# A nanobody against a Par3/HAL N-terminal domain-containing protein

The starting design was a 122-residue nanobody that sat against a helical patch of its target, gripping it with all three CDR loops and part of its framework. The target was a Par3/HAL N-terminal domain-containing protein from Saprolegniaceae, possibly just one domain of it. All the structures and outcomes we will look at were computed, and none was measured at the bench.

Target sequence: MAPREDNLKIMVLSRPALAVHVLEKVIVVSCGTGSQRIQWLGHVGIARYDETRLQGWLQLGQPVKITTSAGTLLNASDVICEVLHDKEHVYVEPSRRP

Starting nanobody: QVQLQESGGGSVQPGGSLTLSCAASGYTDGIELMGWFRQAPGKENEGVAAISVSRGTTTYADSVKGRFTISRDNAKDTVYLRMNSLKPEDTAIYYCASLVDYPDEGYMYMYWGQGTQVTVSS

Co-folded model of the target and the binder:
Amino acid sequence: MAPREDNLKIMVLSRPALAVHVLEKVIVVSCGTGSQRIQWLGHVGIARYDETRLQGWLQLGQPVKITTSAGTLLNASDVICEVLHDKEHVYVEPSRRP
Amino acid sequence: QVQLQESGGGSVQPGGSLTLSCAASGYTDGIELMGWFRQAPGKENEGVAAISVSRGTTTYADSVKGRFTISRDNAKDTVYLRMNSLKPEDTAIYYCASLVDYPDEGYMYMYWGQGTQVTVSS
Repeated sequence: MAPREDNLKIMVLSRPALAVHVLEKVIVVSCGTGSQRIQWLGHVGIARYDETRLQGWLQLGQPVKITTSAGTLLNASDVICEVLHDKEHVYVEPSRRP
Repeated sequence: QVQLQESGGGSVQPGGSLTLSCAASGYTDGIELMGWFRQAPGKENEGVAAISVSRGTTTYADSVKGRFTISRDNAKDTVYLRMNSLKPEDTAIYYCASLVDYPDEGYMYMYWGQGTQVTVSS
């Protein structure tokens, strides 16, 4: 009873995958082709801050500032794949703190 | 774009009940989350209750758990907030909000209704 080998390997199309820092938590966000905007990334980070995906939305409000590890302020309309690399870290400042 | 219209606000005595409604129109296919926020005079806007459109999961602020219930009618793109055992500290303008995903444009946007007043007083 050989294990089946033709199982679709889960081919994670993980280009880019970003480490999104929201307060003390780090959320890994897979961006596919990275065609989304920086503000999208901020909303996703906040929405996924807690395990239920809803407490961040209720408690932290909206992304107001997104920066790189180097401290560079990213424009909300920037396209992810044009300004960030795979595995890069970004830091999201929410409009509210718990 | 998404438009949100609240209704159902009003005045009630402590211990009373109200049900708020929020009807969504426009690009409703992109709605990921819907919920209620409130702002009392002199206070910051606070989240009250939220529902995931795709999963139906709900969450609540601690101050309203057990008293408020959020629900959604998928056929009408409408969410409801049933508020029981109302207290004076629940007095606020209640805003419906939605988080909307625009995958073709690569952004999300948060939309707000105009708000509906809830007043709890003797």

Residues are numbered sequentially along each chain, not by an antibody scheme.

The target's Trp57 lay in the middle of the site, in contact with the nanobody's Leu33, Phe37, Ala50, Ala97, Leu99 and Met110. On one side, CDR2 covered the target's Leu54 and Leu58 and hydrogen-bonded to its Gln55. On the other, CDR3 ran past the target's Arg37 and Gln39 and onto its Trp40, His43 and Val44. From the framework, Asn45 hydrogen-bonded to the target's Arg96.

Each mutant was built on the best design so far, the incumbent, and compared with it. Mutations always refer to the nanobody.

## Around the target's Trp57

We began with L99M, in CDR3, where the leucine rested against the target's His43 and Trp57. The change was predicted to impair binding. Methionine reached the same two residues, but the nanobody's Phe37 lost contact with the target's Leu58. A longer, unbranched chain may have filled the space differently and shifted the packing nearby.

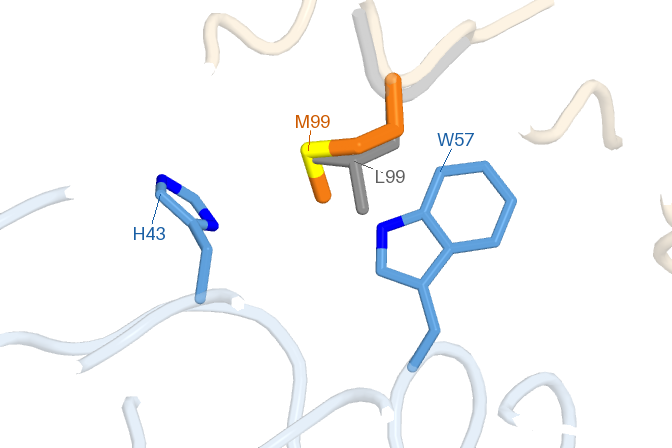
L99M beside the target's His43 and Trp57, with the old side chain in gray, the new one in orange and target residues in blue. Each close-up shows one of several predicted models, with close polar atoms joined by dashes; the text goes by what most predictions agree on, which may be fewer bonds.

M34L replaced a CDR1 methionine that only grazed the target's Trp57. This one was predicted to be harmless, though no improvement, and the incumbent stayed. Leucine grazed the ring too, so there was probably little at stake.

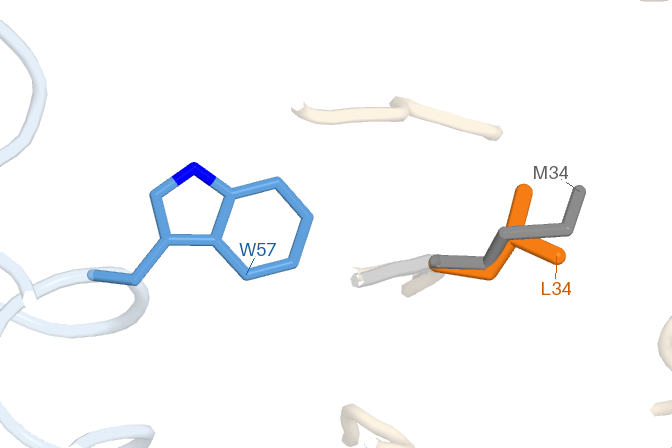
M34L and the target's Trp57.

L99A shortened the leucine lying on the target's His43 and Trp57 to a methyl group. Predicted binding was severely impaired, and the nanobody could no longer be placed with confidence. Alanine presumably left a gap where leucine had covered two rings.

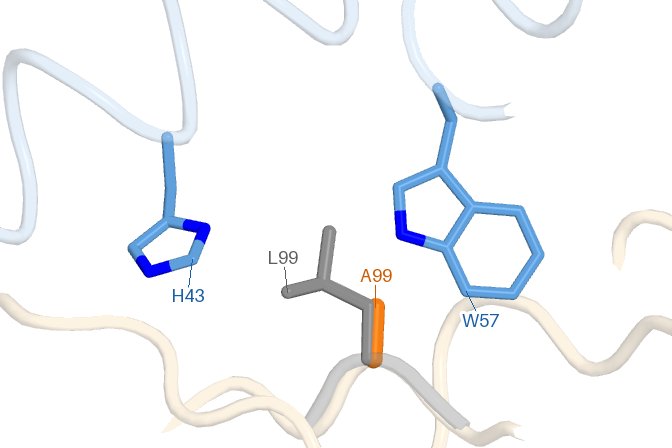
L99A overlaid on the incumbent's pose, with the target's His43 and Trp57.

## CDR3 along the target's Arg37 to Val44

L99V/Y107T changed that same leucine together with a tyrosine that lay against the target's Arg37 and Gln39. The pair was predicted to be very harmful, and no reliable pose emerged. Both replacements were smaller and branched close to the backbone, so either could have cost packing.

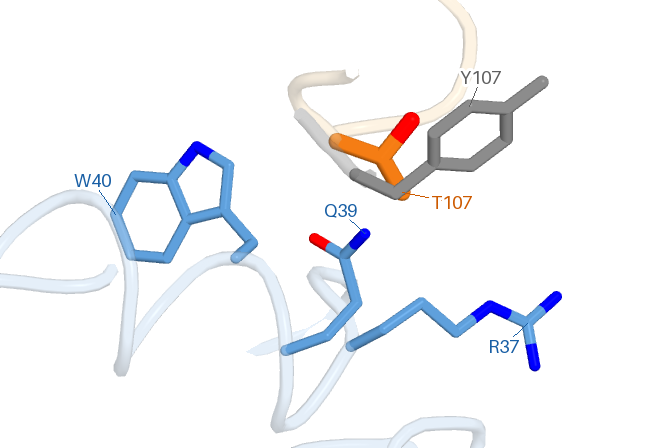
Y107T overlaid on the incumbent's pose, with the target's Arg37, Gln39 and Trp40.

Next came M108I. The methionine's side chain nestled against the target's Trp40, His43 and Val44, while its backbone hydrogen-bonded to Gln39. Isoleucine was predicted to impair binding and left the pose uncertain. It is just as hydrophobic, so the likely difficulty was shape, since a shorter, branched chain cannot bend and reach as methionine does.

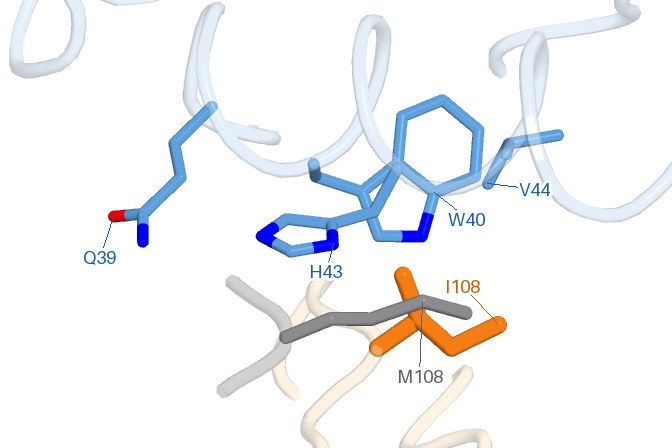
M108I among the target's Gln39, Trp40, His43 and Val44.

Y107L took the ring off the target's Arg37 and Gln39 and offered an aliphatic chain instead. Predicted binding was essentially unchanged, and we kept the incumbent. Leucine lay against both residues, which suggested that this contact did not require an aromatic ring.

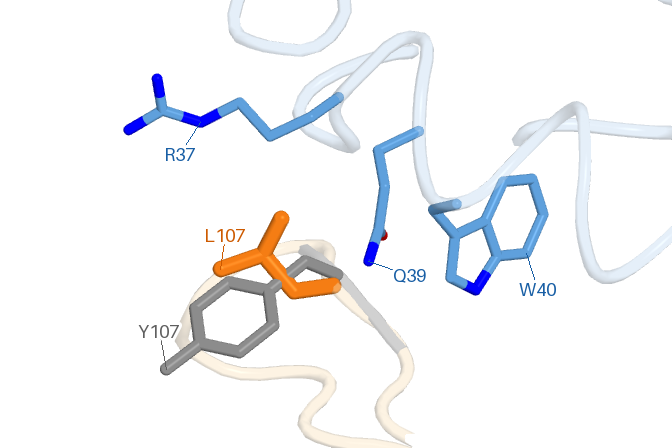
Y107L near the target's Arg37, Gln39 and Trp40.

G106Q added a side chain to a glycine that made a backbone-to-backbone hydrogen bond with the target's Arg37. The prediction was strongly harmful, with no dependable pose. Glycine lets two backbones approach closely and can adopt angles that other residues resist, and either property may have mattered here.

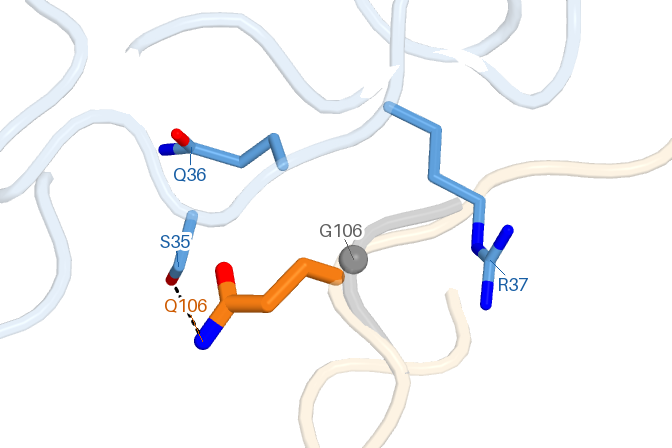
G106Q beside the target's Ser35, Gln36 and Arg37.

Y107R put a positive charge in place of the tyrosine on the target's Arg37 and Gln39. It was predicted to improve binding and became the incumbent. Arginine preserved both contacts and added a hydrogen bond to the target's Ser77, while the backbone of the nanobody's Tyr60 gained one to the target's Gln55. Apparently the long chain supplied packing and its tip found a partner, outweighing the like charge of Arg37 close by.

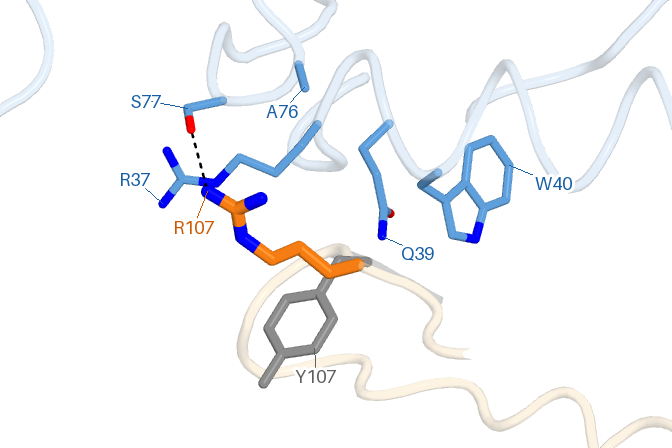
Y107R with the target's Arg37, Gln39, Trp40, Ala76 and Ser77.

## CDR1 and the edge by the target's Trp40

On the design now carrying Arg107, L33I altered a CDR1 leucine that touched the target's Leu54 and Trp57. This was predicted to be helpful, and it was carried forward. Isoleucine touched the same two residues, so the contacts alone did not explain the gain. Moving the branch may have made for a snugger fit.

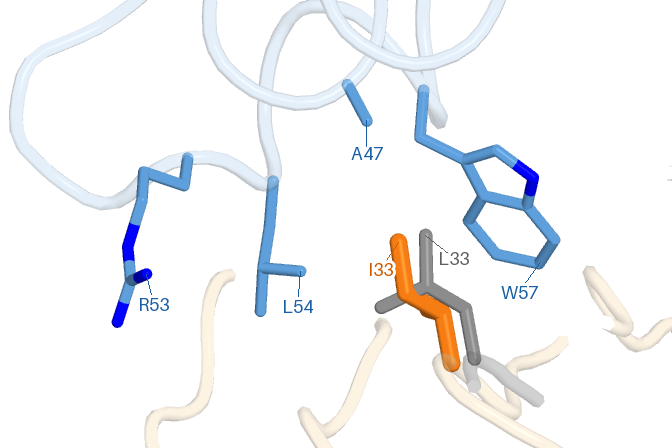
L33I with the target's Ala47, Arg53, Leu54 and Trp57.

D101N removed the charge from a CDR3 aspartate that merely brushed the target's Trp40. It made no appreciable difference to predicted binding and was not kept. Asparagine made the same glancing contact, so the charge seemed to matter little.

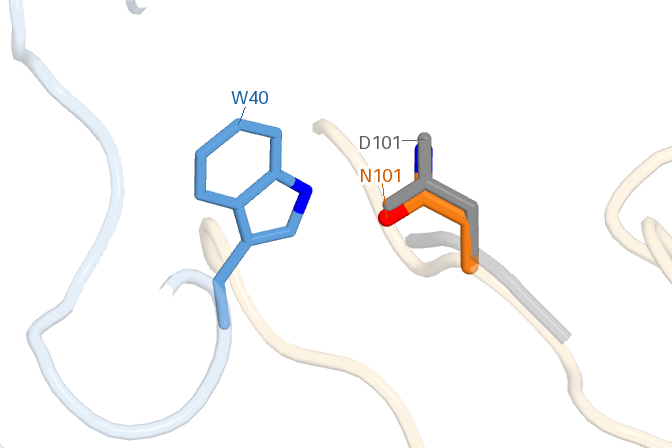
D101N and the target's Trp40.

G35S/D101G combined that aspartate with a glycine at the fringe of the target's Trp57. Together they were predicted to impair binding badly, leaving no trustworthy pose. Such light contacts did not account for the loss. Serine might have crowded the tryptophan, or the new glycine might have loosened CDR3, but this mutant could not separate the two.

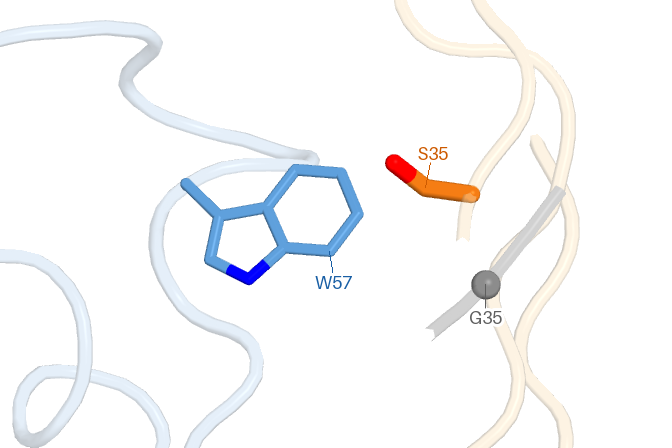
G35S and the target's Trp57.

I33F/G106V enlarged both the isoleucine on the target's Leu54 and Trp57 and the glycine bonded to its Arg37. Predicted binding suffered heavily, and the placement was uncertain. Given the result with glutamine at 106, losing the glycine may have been enough, so we learned little about phenylalanine at 33.

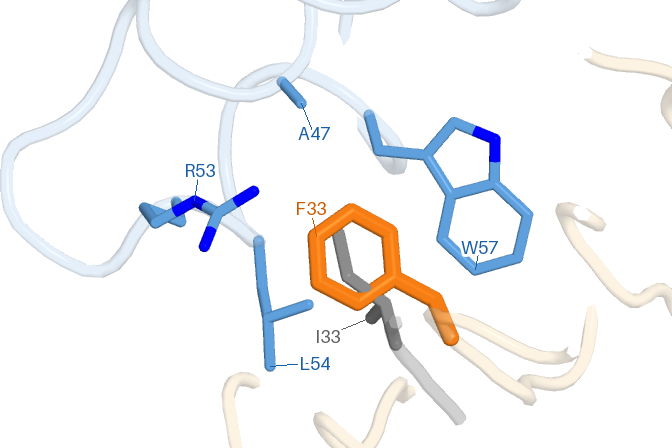
I33F with the target's Ala47, Arg53, Leu54 and Trp57.

## CDR2 and the target's Glu51 to Leu58

R55W/L99D replaced a CDR2 arginine that sat near the like-charged Arg53 of the target, along with the leucine on the target's His43 and Trp57. The combination was predicted to be highly harmful and gave no convincing complex. Burying aspartate in a largely nonpolar contact was a plausible cause, consistent with the other changes at 99, though the tryptophan was never tested alone.

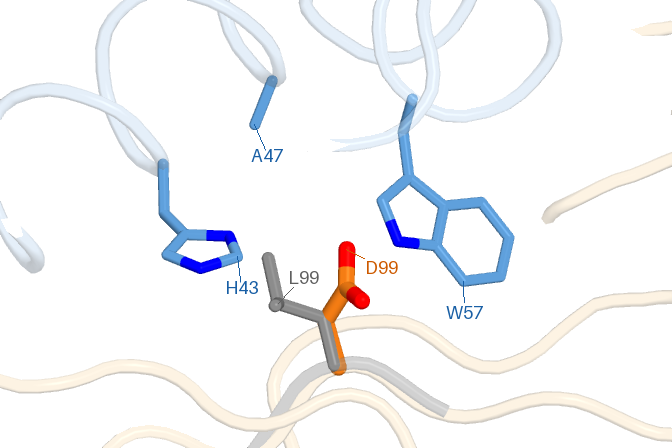
L99D overlaid on the incumbent's pose, with the target's His43, Ala47 and Trp57.

A50I/T59R changed two residues facing the same helix. In the starting design, the alanine had touched the target's Leu54, Trp57 and Leu58, and the threonine had touched both leucines and hydrogen-bonded to Gln55. Here the prediction was for greatly impaired binding, without a settled pose. Both new side chains were larger, and either may have pushed the helix away.

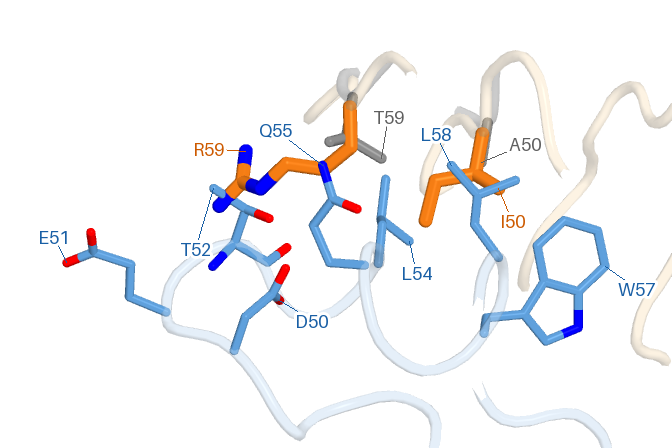
A50I/T59R overlaid on the incumbent's pose, facing the target's Leu54, Gln55, Trp57 and Leu58.

S52H/D101N paired a CDR2 serine that scarcely reached the target's Leu54 with the aspartate beside its Trp40. The mutant was predicted to improve binding, and both mutations entered the incumbent. Histidine now packed against Leu54, and the nanobody's Thr57 gained a hydrogen bond to the backbone of the target's Thr52. Asn101 still only brushed Trp40. Because D101N alone had been neutral on the same incumbent, the histidine was the likely source of the gain, perhaps by filling space that serine had left open.

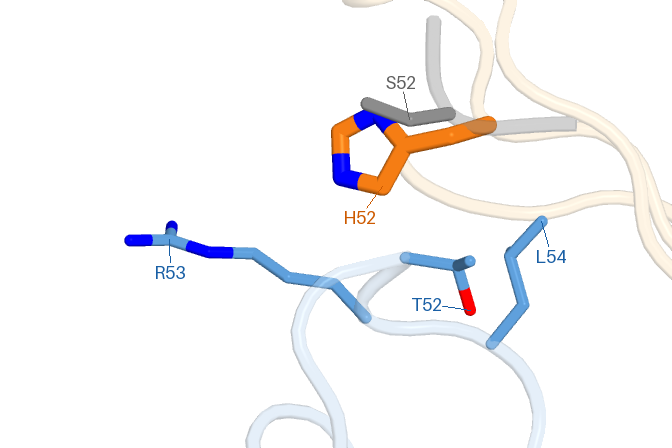
S52H beside the target's Thr52, Arg53 and Leu54.

## CDR3 beside the target's Gln39

R107Y/Y109T restored tyrosine where arginine had been lying against the target's Arg37, Gln39 and Ser77, hydrogen-bonding to the serine. It also trimmed a tyrosine that lightly touched the target's Gln39. This was predicted to do substantial harm. Tyr107 retained only the Gln39 contact, and Thr109 made no consistent contact with the target. Losing the Ser77 bond probably contributed, but Tyr109 may also have supported the loop.

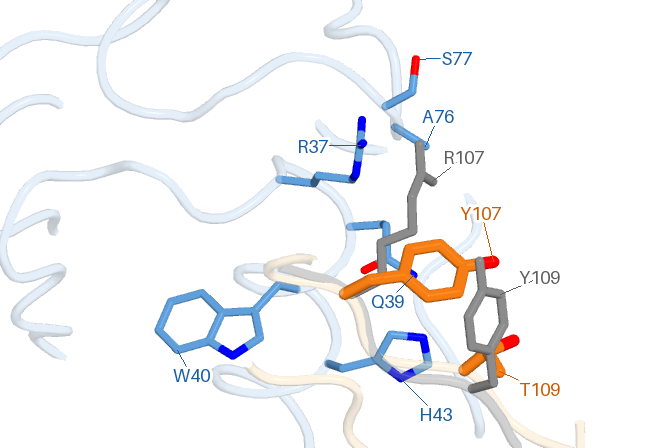
R107Y/Y109T near the target's Arg37, Gln39, Trp40 and Ser77.

M108Q put an amide in place of the methionine on the target's Trp40, His43 and Val44. Binding was predicted to be much weaker, and no clear pose was found. Glutamine has about the same reach but a polar tip. Taken with isoleucine, this suggested that the spot needed both flexible length and nonpolar character.

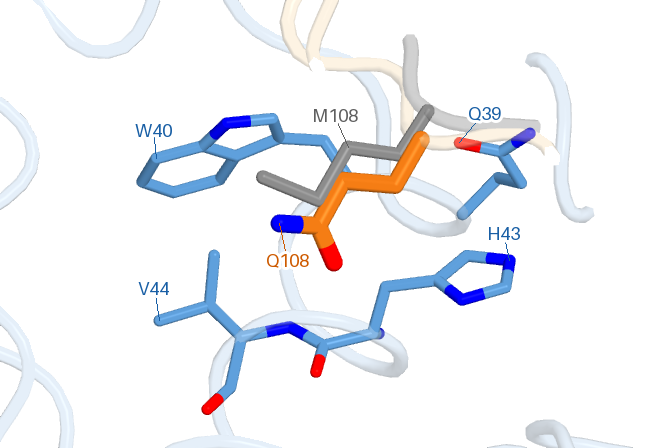
M108Q overlaid on the incumbent's pose, with the target's Gln39, Trp40, His43 and Val44.

G106Q was then tried on the current incumbent, whose glycine still paired with the backbone of the target's Arg37. Once again it was predicted to be very harmful, and the pose was unresolved. The mutations adopted in between had evidently not made this position more accommodating.

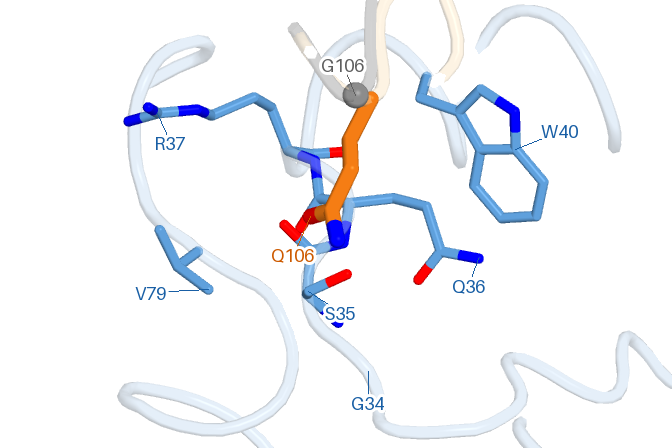
G106Q overlaid on the incumbent's pose, near the target's Ser35, Gln36, Arg37 and Trp40.

## What this target wants

The best design overall was L33I/S52H/D101N/Y107R. It was predicted to bind far better than the starting nanobody, with a confidently modelled interface.

Final nanobody: QVQLQESGGGSVQPGGSLTLSCAASGYTDGIEIMGWFRQAPGKENEGVAAIHVSRGTTTYADSVKGRFTISRDNAKDTVYLRMNSLKPEDTAIYYCASLVNYPDEGRMYMYWGQGTQVTVSS

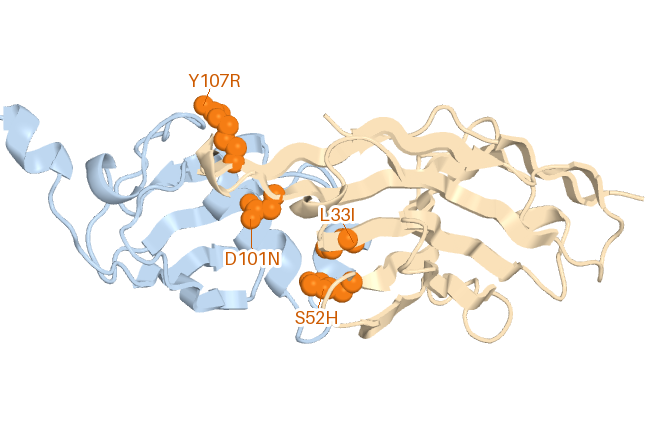
The whole final complex, with the target in pale blue, the nanobody in pale orange and the side chains that differ from the start as orange spheres.

The predictions favored a closely fitted nonpolar surface over the target's Trp57 and its neighbors. On the nanobody, that meant isoleucine at 33 against Leu54 and Trp57, leucine at 99 across His43 and Trp57, and methionine at 108 on Trp40, His43 and Val44. Shape seemed to count as much as hydrophobicity, since even conservative swaps at these positions changed the outcome. The nanobody's Phe37, Ala97 and Met110 completed that surface and its Asn45 held the target's Arg96, but those four went untested.

Around the rim, the predictions favored glycine at 106 for the backbone bond to the target's Arg37, arginine at 107 reaching its Ser77, and probably histidine at 52 over its Leu54. Leucine at 34 and asparagine at 101 were tolerated.

They argued against adding a side chain at 106, making 108 branched or polar, and replacing Leu99. With less certainty, because the mutations came in pairs, they also discouraged enlarging Gly35, Ala50 or Thr59, putting glycine at 101 and trimming Tyr109.